# A minibinder against archaeal NusA

A leucine on one helix of NusA, a transcription termination protein from Archaea, sits amid a site that also takes in loops, a strand and the end of another helix. A 74-residue minibinder lies across this surface.

Target sequence: MKLGEITLDTRSLDLIQLFEKSVGLPVKDVMETEDVIFYVLEKGGTYKLFTSDDKKRALDRIKESMKKRINVLDYSPEPEQFFRNLFYRYKVVSLNITAGESGYVVNVKVDPNYKASAIGKEAKNLKTAMLLAKRHFTIARLYIE

Starting binder sequence: MSEEEAEREAREAFRRYRRRGRIEDLKEALRFLQRMSPEDQYRLLREQAEEASGDRYIRRLLRLARRRYERARQ

Here is the predicted structure of the unmutated complex.
């Protein structure tokens, strides 16, 4: 059993089924970490979620059931938009993505007041963001300024 | 269990999943699939996605298998 590898596991299917049945929105991907569960929705999903009291309440029930933080974001096939969605809560000031030899090099500049949060203790939030993004894009480096 | 046997069992479970639409059948297919090489997992899931056109769970599994396979070859 190897930590950090992409696995085709039944737990992920359970998490998707729970969200889709309870919230009623399609899930494109799910990633569970020790502290947080990320739900990546189809485009437009977060708008539908956060403009519906019933769906927000369903999400709250899932949060209580899992006893973990749940972060929800929309998928985008455009890496720049995907990272804007991923870092939504940190007030992105600018985002620069260049294609390097071994993958995209992503530089995210956030409001200075949010930089520590975006990185997290021992770079935990940065590392987690990298893991989620690498499920969808070939990323060589991710920087938060 | 041999990889050939695991593939046969996975195919049977996928067939039941397509017929009955129950997540438990998909989970069973996945348990057998996990005993196969990443290359064979990707190949089999491609076949299953073609047979179950539009199934969101199979497409998600295919996407992950493809990512895993491609990363293992880097």
């Amino acid at each position: 059993m190897k930590l950090g590898e992409i696995t085709l596991d039944t737990r992920s299917l359970d998490l998707i089924q729970l969200f889709e049945k309870s919230v009623g929105l399609p899930v494109k991907d799910v990633m569970e970490t020790e502290d947080v569960i990320f739900y990546v929705l189809e485009k437009g999903g977060t708008y539908k979620l956060f403009t519906s009291d019933d769906k927000k309440r369903a999400l709250d029930r899932i949060k209580e059931s899992m006893k973990k933080r749940i972060n929800v974001l929309d998928y985008s096939p455009e890496p720049e938009q995907f990272f804007r969605n991923l870092f939504y809560r940190y007030k992105v000031v600018s985002l620069n993505i260049t294609a390097g030899e071994s993958g995209y090099v992503v530089n995210v500049k956030v409001d200075p007041n949010y930089k520590a949060s975006a990185i997290g203790k021992e770079a935990k939030n940065l590392k987690t963001a990298m893991l989620l993004a690498k499920r969808h894009f070939t990323i060589a480096r991710l920087y938060i300024e | 269990m041999s990889e050939e046997e695991a593939e046969r069992e996975a195919r049977e479970a996928f067939r039941r999943y397509r017929r009955r639409g129950r997540i438990e059948d998909l989970k069973e297919a996945l348990r057998f699939l996990q005993r196969m090489s990443p290359e064979d997992q990707y190949r089999l899931l491609r076949e299953q996605a073609e047979e179950a056109s539009g199934d969101r769970y199979i497409r998600r599994l295919l996407r992950l298998a493809r990512r895993r396979y491609e990363r293992a070859r880097q």

All structures and effects on binding described here are computed, and none has been tested by experiment.

The binder's helix 2 faces NusA's Leu8, Thr10, Leu13 and Gln17, while its helix 4 runs from the target's Glu20 and Ile16 past Ile6 to Lys134 and Phe137. Every mutation is in the binder, and each mutant is made from the running best and compared with it.

## The paired helices

What does I23L/R63Y do to the starting design? It is predicted to strengthen binding greatly and becomes the running best. In helix 2, Ile23 touched only the target's Gln17, whereas leucine also reaches Leu13. In helix 4, Arg63 bonded to the backbone of NusA's Lys28 but lay near its positive charge. Tyrosine stays against that lysine and adds a hydrogen bond to the target's His136. Wider nonpolar contact and relief of repulsion may both help, but their shares cannot be separated.

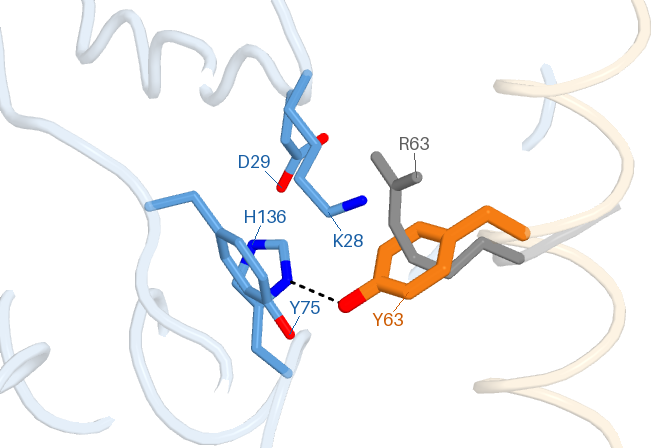
R63Y near NusA's Lys28, Asp29 and His136, with the old side chain gray, the new one orange and target residues blue. Dashes in these pictures mark polar contacts in a single prediction; the text counts only contacts that most of the models share.

How does L26W/R60Y fare? It is far inferior by the score. Tryptophan touches only the target's Leu13, as Leu26 did. Tyr60 gains contact with that leucine and a hydrogen bond to NusA's Asp29, but gives up arginine's salt bridge to Glu20 and its bond to the Val27 backbone. The binder's Leu30 also leaves Leu13, so the two rings may disturb the fit.

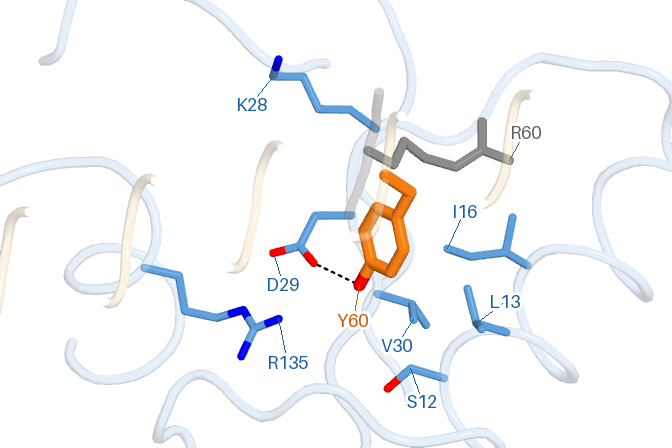
R60Y with the target's Leu13, Ile16, Lys28 and Asp29.

What follows from Q34W/R67E? The pair is predicted to impair binding severely. Gln34 bonded to the backbone of NusA's Leu8, and Arg67 to the backbone from Lys134 through Phe137. The mutant cannot be placed reliably, so its contacts are unknown. Glutamate cannot donate hydrogen bonds to backbone carbonyls, a plausible cause, though the tryptophan may contribute.

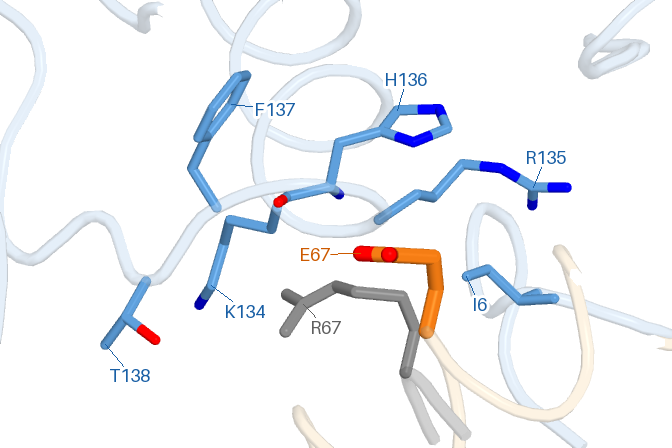
R67E beside NusA's Lys134, Arg135, His136 and Phe137.

## Along the target's Leu13 helix

What is the effect of L30V? It is predicted to improve binding and joins the running best. The binder's Leu30 touched NusA's Leu8, Asp9, Thr10 and Leu13, while valine keeps only Asp9 and Thr10. The contacts alone do not explain the gain. Perhaps a compact nonpolar group lets helix 2 settle more comfortably.

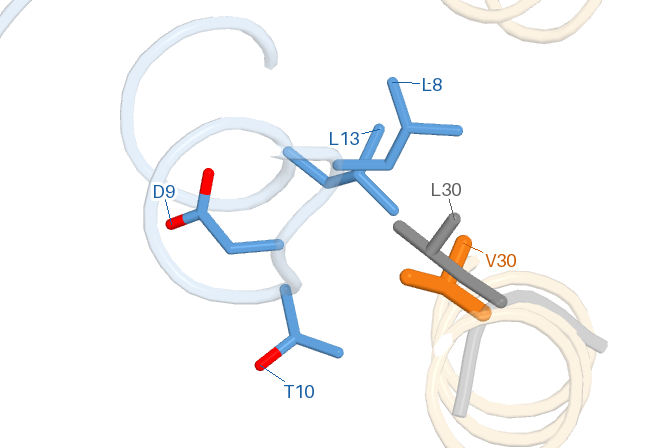
L30V with the target's Leu8, Asp9, Thr10 and Leu13.

Where does Y57I leave the design? This mutant is inferior by the score. Tyr57, in helix 4, lay against NusA's Ile16 and Gln17, but isoleucine makes no lasting contact with the target. The ring's reach seems to matter, since a shorter hydrophobic side chain does not replace it.

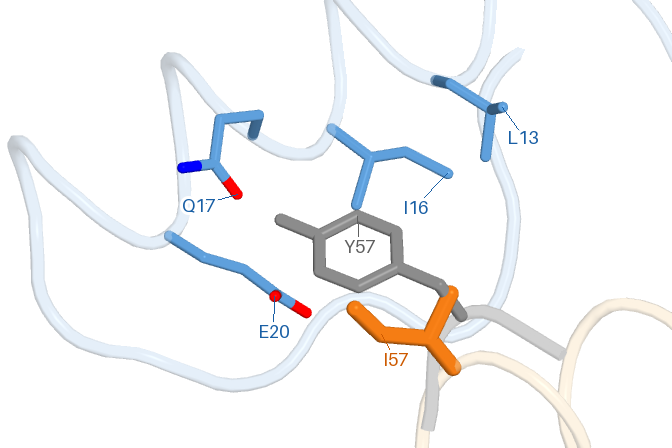
Y57I near the target's Leu13, Ile16, Gln17 and Glu20.

What happens with V30S? It is predicted to weaken binding sharply. Serine exchanges valine's contacts with the target's Asp9 and Thr10 for a hydrogen bond to the Leu8 backbone. The binder's Leu23 also loses NusA's Leu13, and Tyr57 loses Ile16 and Gln17. Position 30 appears to need some nonpolar bulk, more than serine offers but less than leucine.

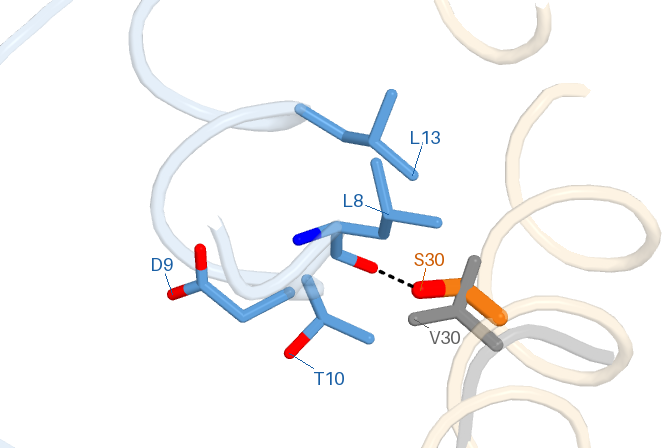
V30S with NusA's Leu8, Asp9, Thr10 and Leu13.

## The Ile6 loop, Leu13 and the backbone near Lys134

How does L64F compare? It is about level by the score, and leucine stays. Leu64, in helix 4, rested on the target's Ile6 and Leu8. Phenylalanine keeps Ile6 and trades Leu8 for Asp29, Arg135 and His136. There is apparently room for a ring, but its new polar neighbors bring no net benefit.

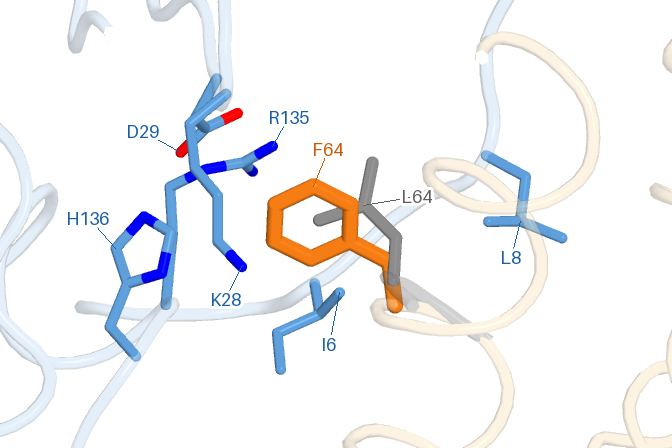
L64F among the target's Ile6, Leu8, Asp29, Arg135 and His136.

What does L26Y bring? It is predicted to impair binding. Tyrosine meets the target's Leu13 just as leucine did, while the binder's Leu23 loses both Leu13 and Gln17. The larger ring probably displaces its neighbor without gaining a partner of its own.

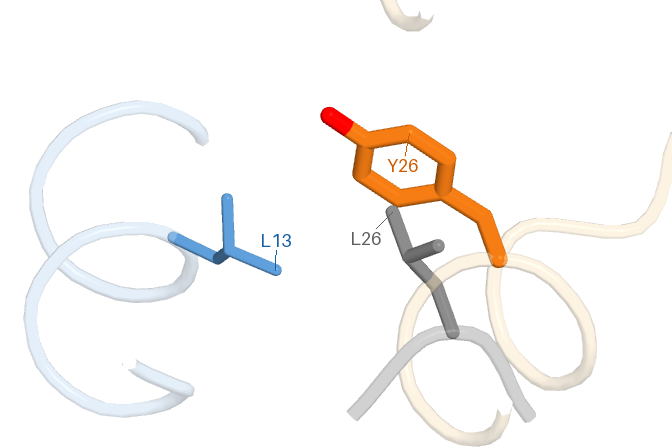
L26Y beside NusA's Leu13.

What comes of L23N/L26A? The mutant is far inferior by the score. Asn23 hydrogen-bonds to the target's Gln17 but loses Leu13, which Ala26 only grazes. Together the mutations strip nonpolar cover from that leucine, and the new bond seems poor compensation.

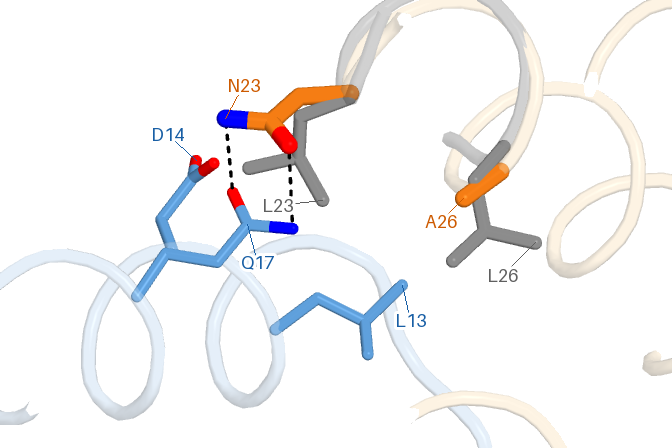
L23N/L26A with the target's Leu13, Asp14 and Gln17.

What is the result of R67Y? It is predicted to weaken binding greatly. Arg67 bonded to the backbone of NusA's Lys134 and Arg135 and lay against His136. With tyrosine, no dependable binding position emerges. This single mutation isolates the arginine's importance, which likely comes from a flexible chain ending in several hydrogen-bond donors.

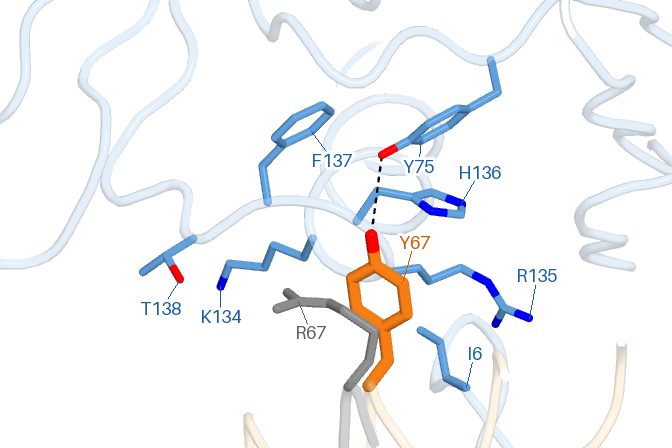
R67Y near the target's Lys134, Arg135, His136 and Phe137.

## Helix 4 and the edges of the site

How does R56E/L64R perform? It is inferior by the score. Arg56 formed a salt bridge with NusA's Glu20 and touched Pro26, whereas glutamate, which shares Glu20's charge, disengages. Arg64 gains salt bridges to the target's Asp9 and Asp29 and bonds to Ser12 and the Thr7 backbone, but loses Leu8 and approaches the positive Arg135. The new polar contacts apparently fail to offset the combined costs.

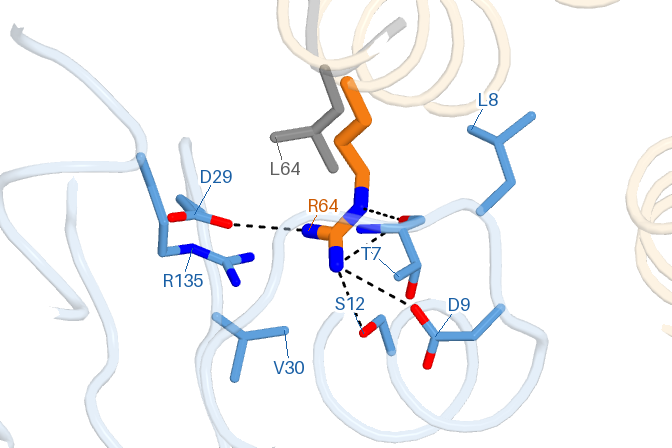
L64R with NusA's Thr7, Asp9, Ser12, Asp29 and Arg135.

What does L26A/R67T do? It is predicted to impair binding heavily. Ala26 no longer holds the target's Leu13. Thr67 touches Ile6 of NusA but makes neither of arginine's backbone bonds. Both side chains look too short for their former roles, and either could drive the decline.

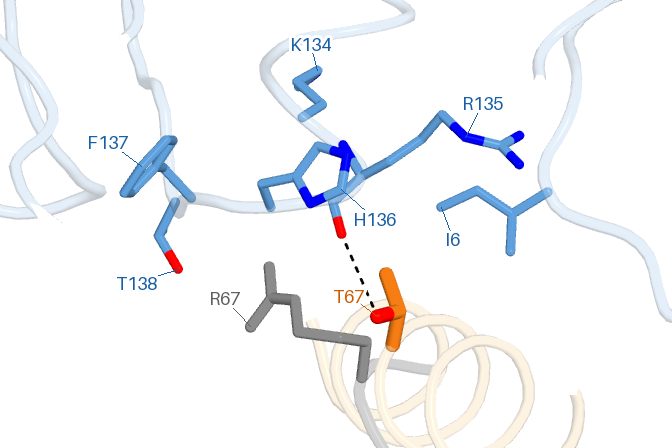
R67T near the target's Ile6, Lys134, Arg135 and His136.

How does L23A/L64Q turn out? It is far inferior by the score. Ala23 loses NusA's Leu13 and scarcely reaches Gln17. Gln64 keeps the target's Ile6 and bonds to Asp29, but releases Leu8. Losing hydrophobic contact on both helices probably outweighs the added hydrogen bond.

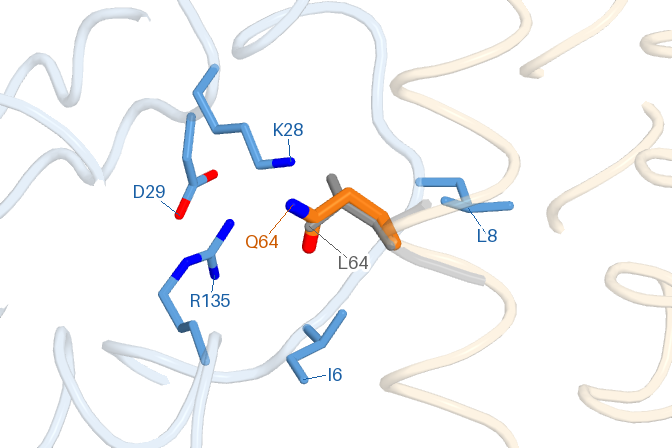
L64Q with the target's Ile6, Leu8 and Asp29.

What changes with R60E/R67M? The pair is predicted to weaken binding substantially. Glu60 trades arginine's links to NusA's Glu20 and Val27 for a bond to Ser12 and a salt bridge to Arg135, but sits near the negative Asp29. Met67 touches the target's Ile6, and its side chain cannot donate hydrogen bonds. The lost backbone bonds are a likely cause, perhaps compounded by repulsion.

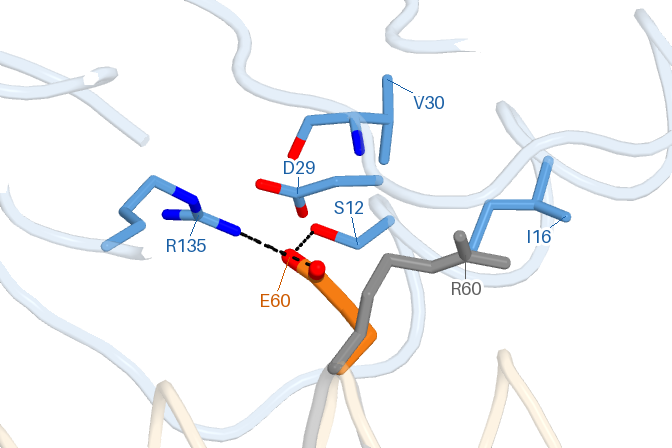
R60E, with the old binder overlaid on the new pose, near NusA's Ser12, Ile16, Asp29 and Arg135.

What is the outcome of L23R/Q74W? The mutant is far inferior by the score. Arg23 keeps the target's Gln17 but loses Leu13, as asparagine and alanine did. At the binder's C-terminus, Gln74 bonded to NusA's Thr138, which tryptophan merely brushes. The result fits a preference for leucine at position 23, although the terminal mutation may add to the cost.

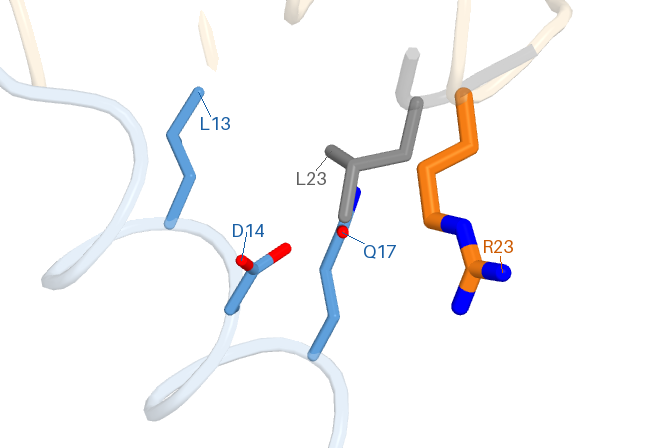
L23R with the target's Leu13, Asp14 and Gln17.

What does R60F/Y63R produce? It is predicted to improve binding and becomes the running best. Phe60 gives up arginine's links to NusA's Glu20 and Val27 and nestles among Ser12, Leu13, Ile16, Asp29 and Val30. The restored Arg63 leaves tyrosine's partners, the target's Lys28 and His136, for a salt bridge with Asp29. The ring may suit this partly hydrophobic surface while arginine satisfies the nearby charge, but neither mutation is tested alone. The earlier Tyr60 came with Trp26, so its result does not rule out a ring here.

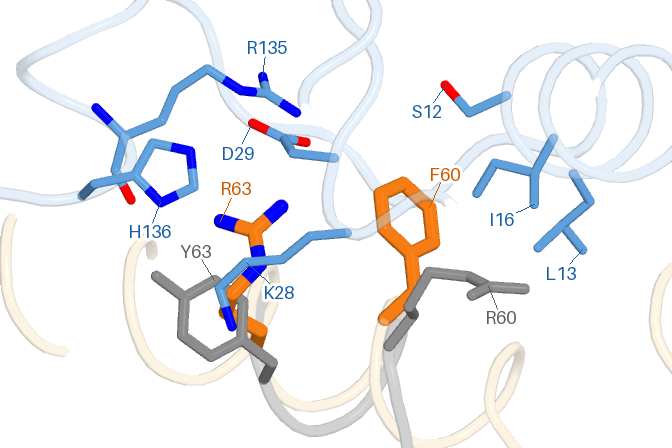
R60F/Y63R with NusA's Leu13, Ile16, Lys28, Asp29 and His136.

## The whole interface

This mutant is the overall best, far superior to the start by the score, and its interface is predicted with confidence. It carries I23L, L30V and R60F, with position 63 back at arginine.

Final binder sequence: MSEEEAEREAREAFRRYRRRGRLEDLKEAVRFLQRMSPEDQYRLLREQAEEASGDRYIRFLLRLARRRYERARQ

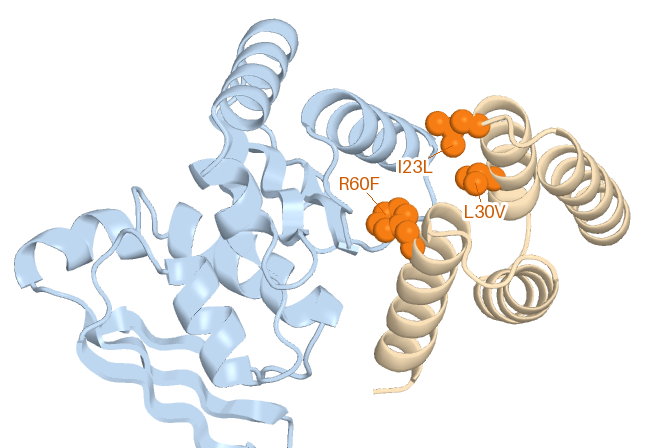
The final complex, with NusA pale blue, the binder pale orange and side chains that differ from the start as orange spheres.

The predictions favor nonpolar cover over NusA's Leu13 and Ile16, supplied by the binder's Leu23, Leu26, Tyr57 and Phe60. Binder position 30 does best with a compact valine, and position 64 accepts leucine or phenylalanine against the target's Ile6. The evidence for positions 23 and 60 comes only from paired mutations.

Around this core, the predictions favor Arg67 for bonding to the target backbone near Lys134, as every mutant lacking it fares far worse. The binder's Lys27, Arg56 and Arg63 pair with NusA's Asp14, Glu20 and Asp29, though their individual worth is not isolated. The changes to avoid are replacing Arg67, putting a bulky ring at position 26, swapping Tyr57 for a shorter aliphatic side chain, and trading nonpolar packing for a lone hydrogen bond.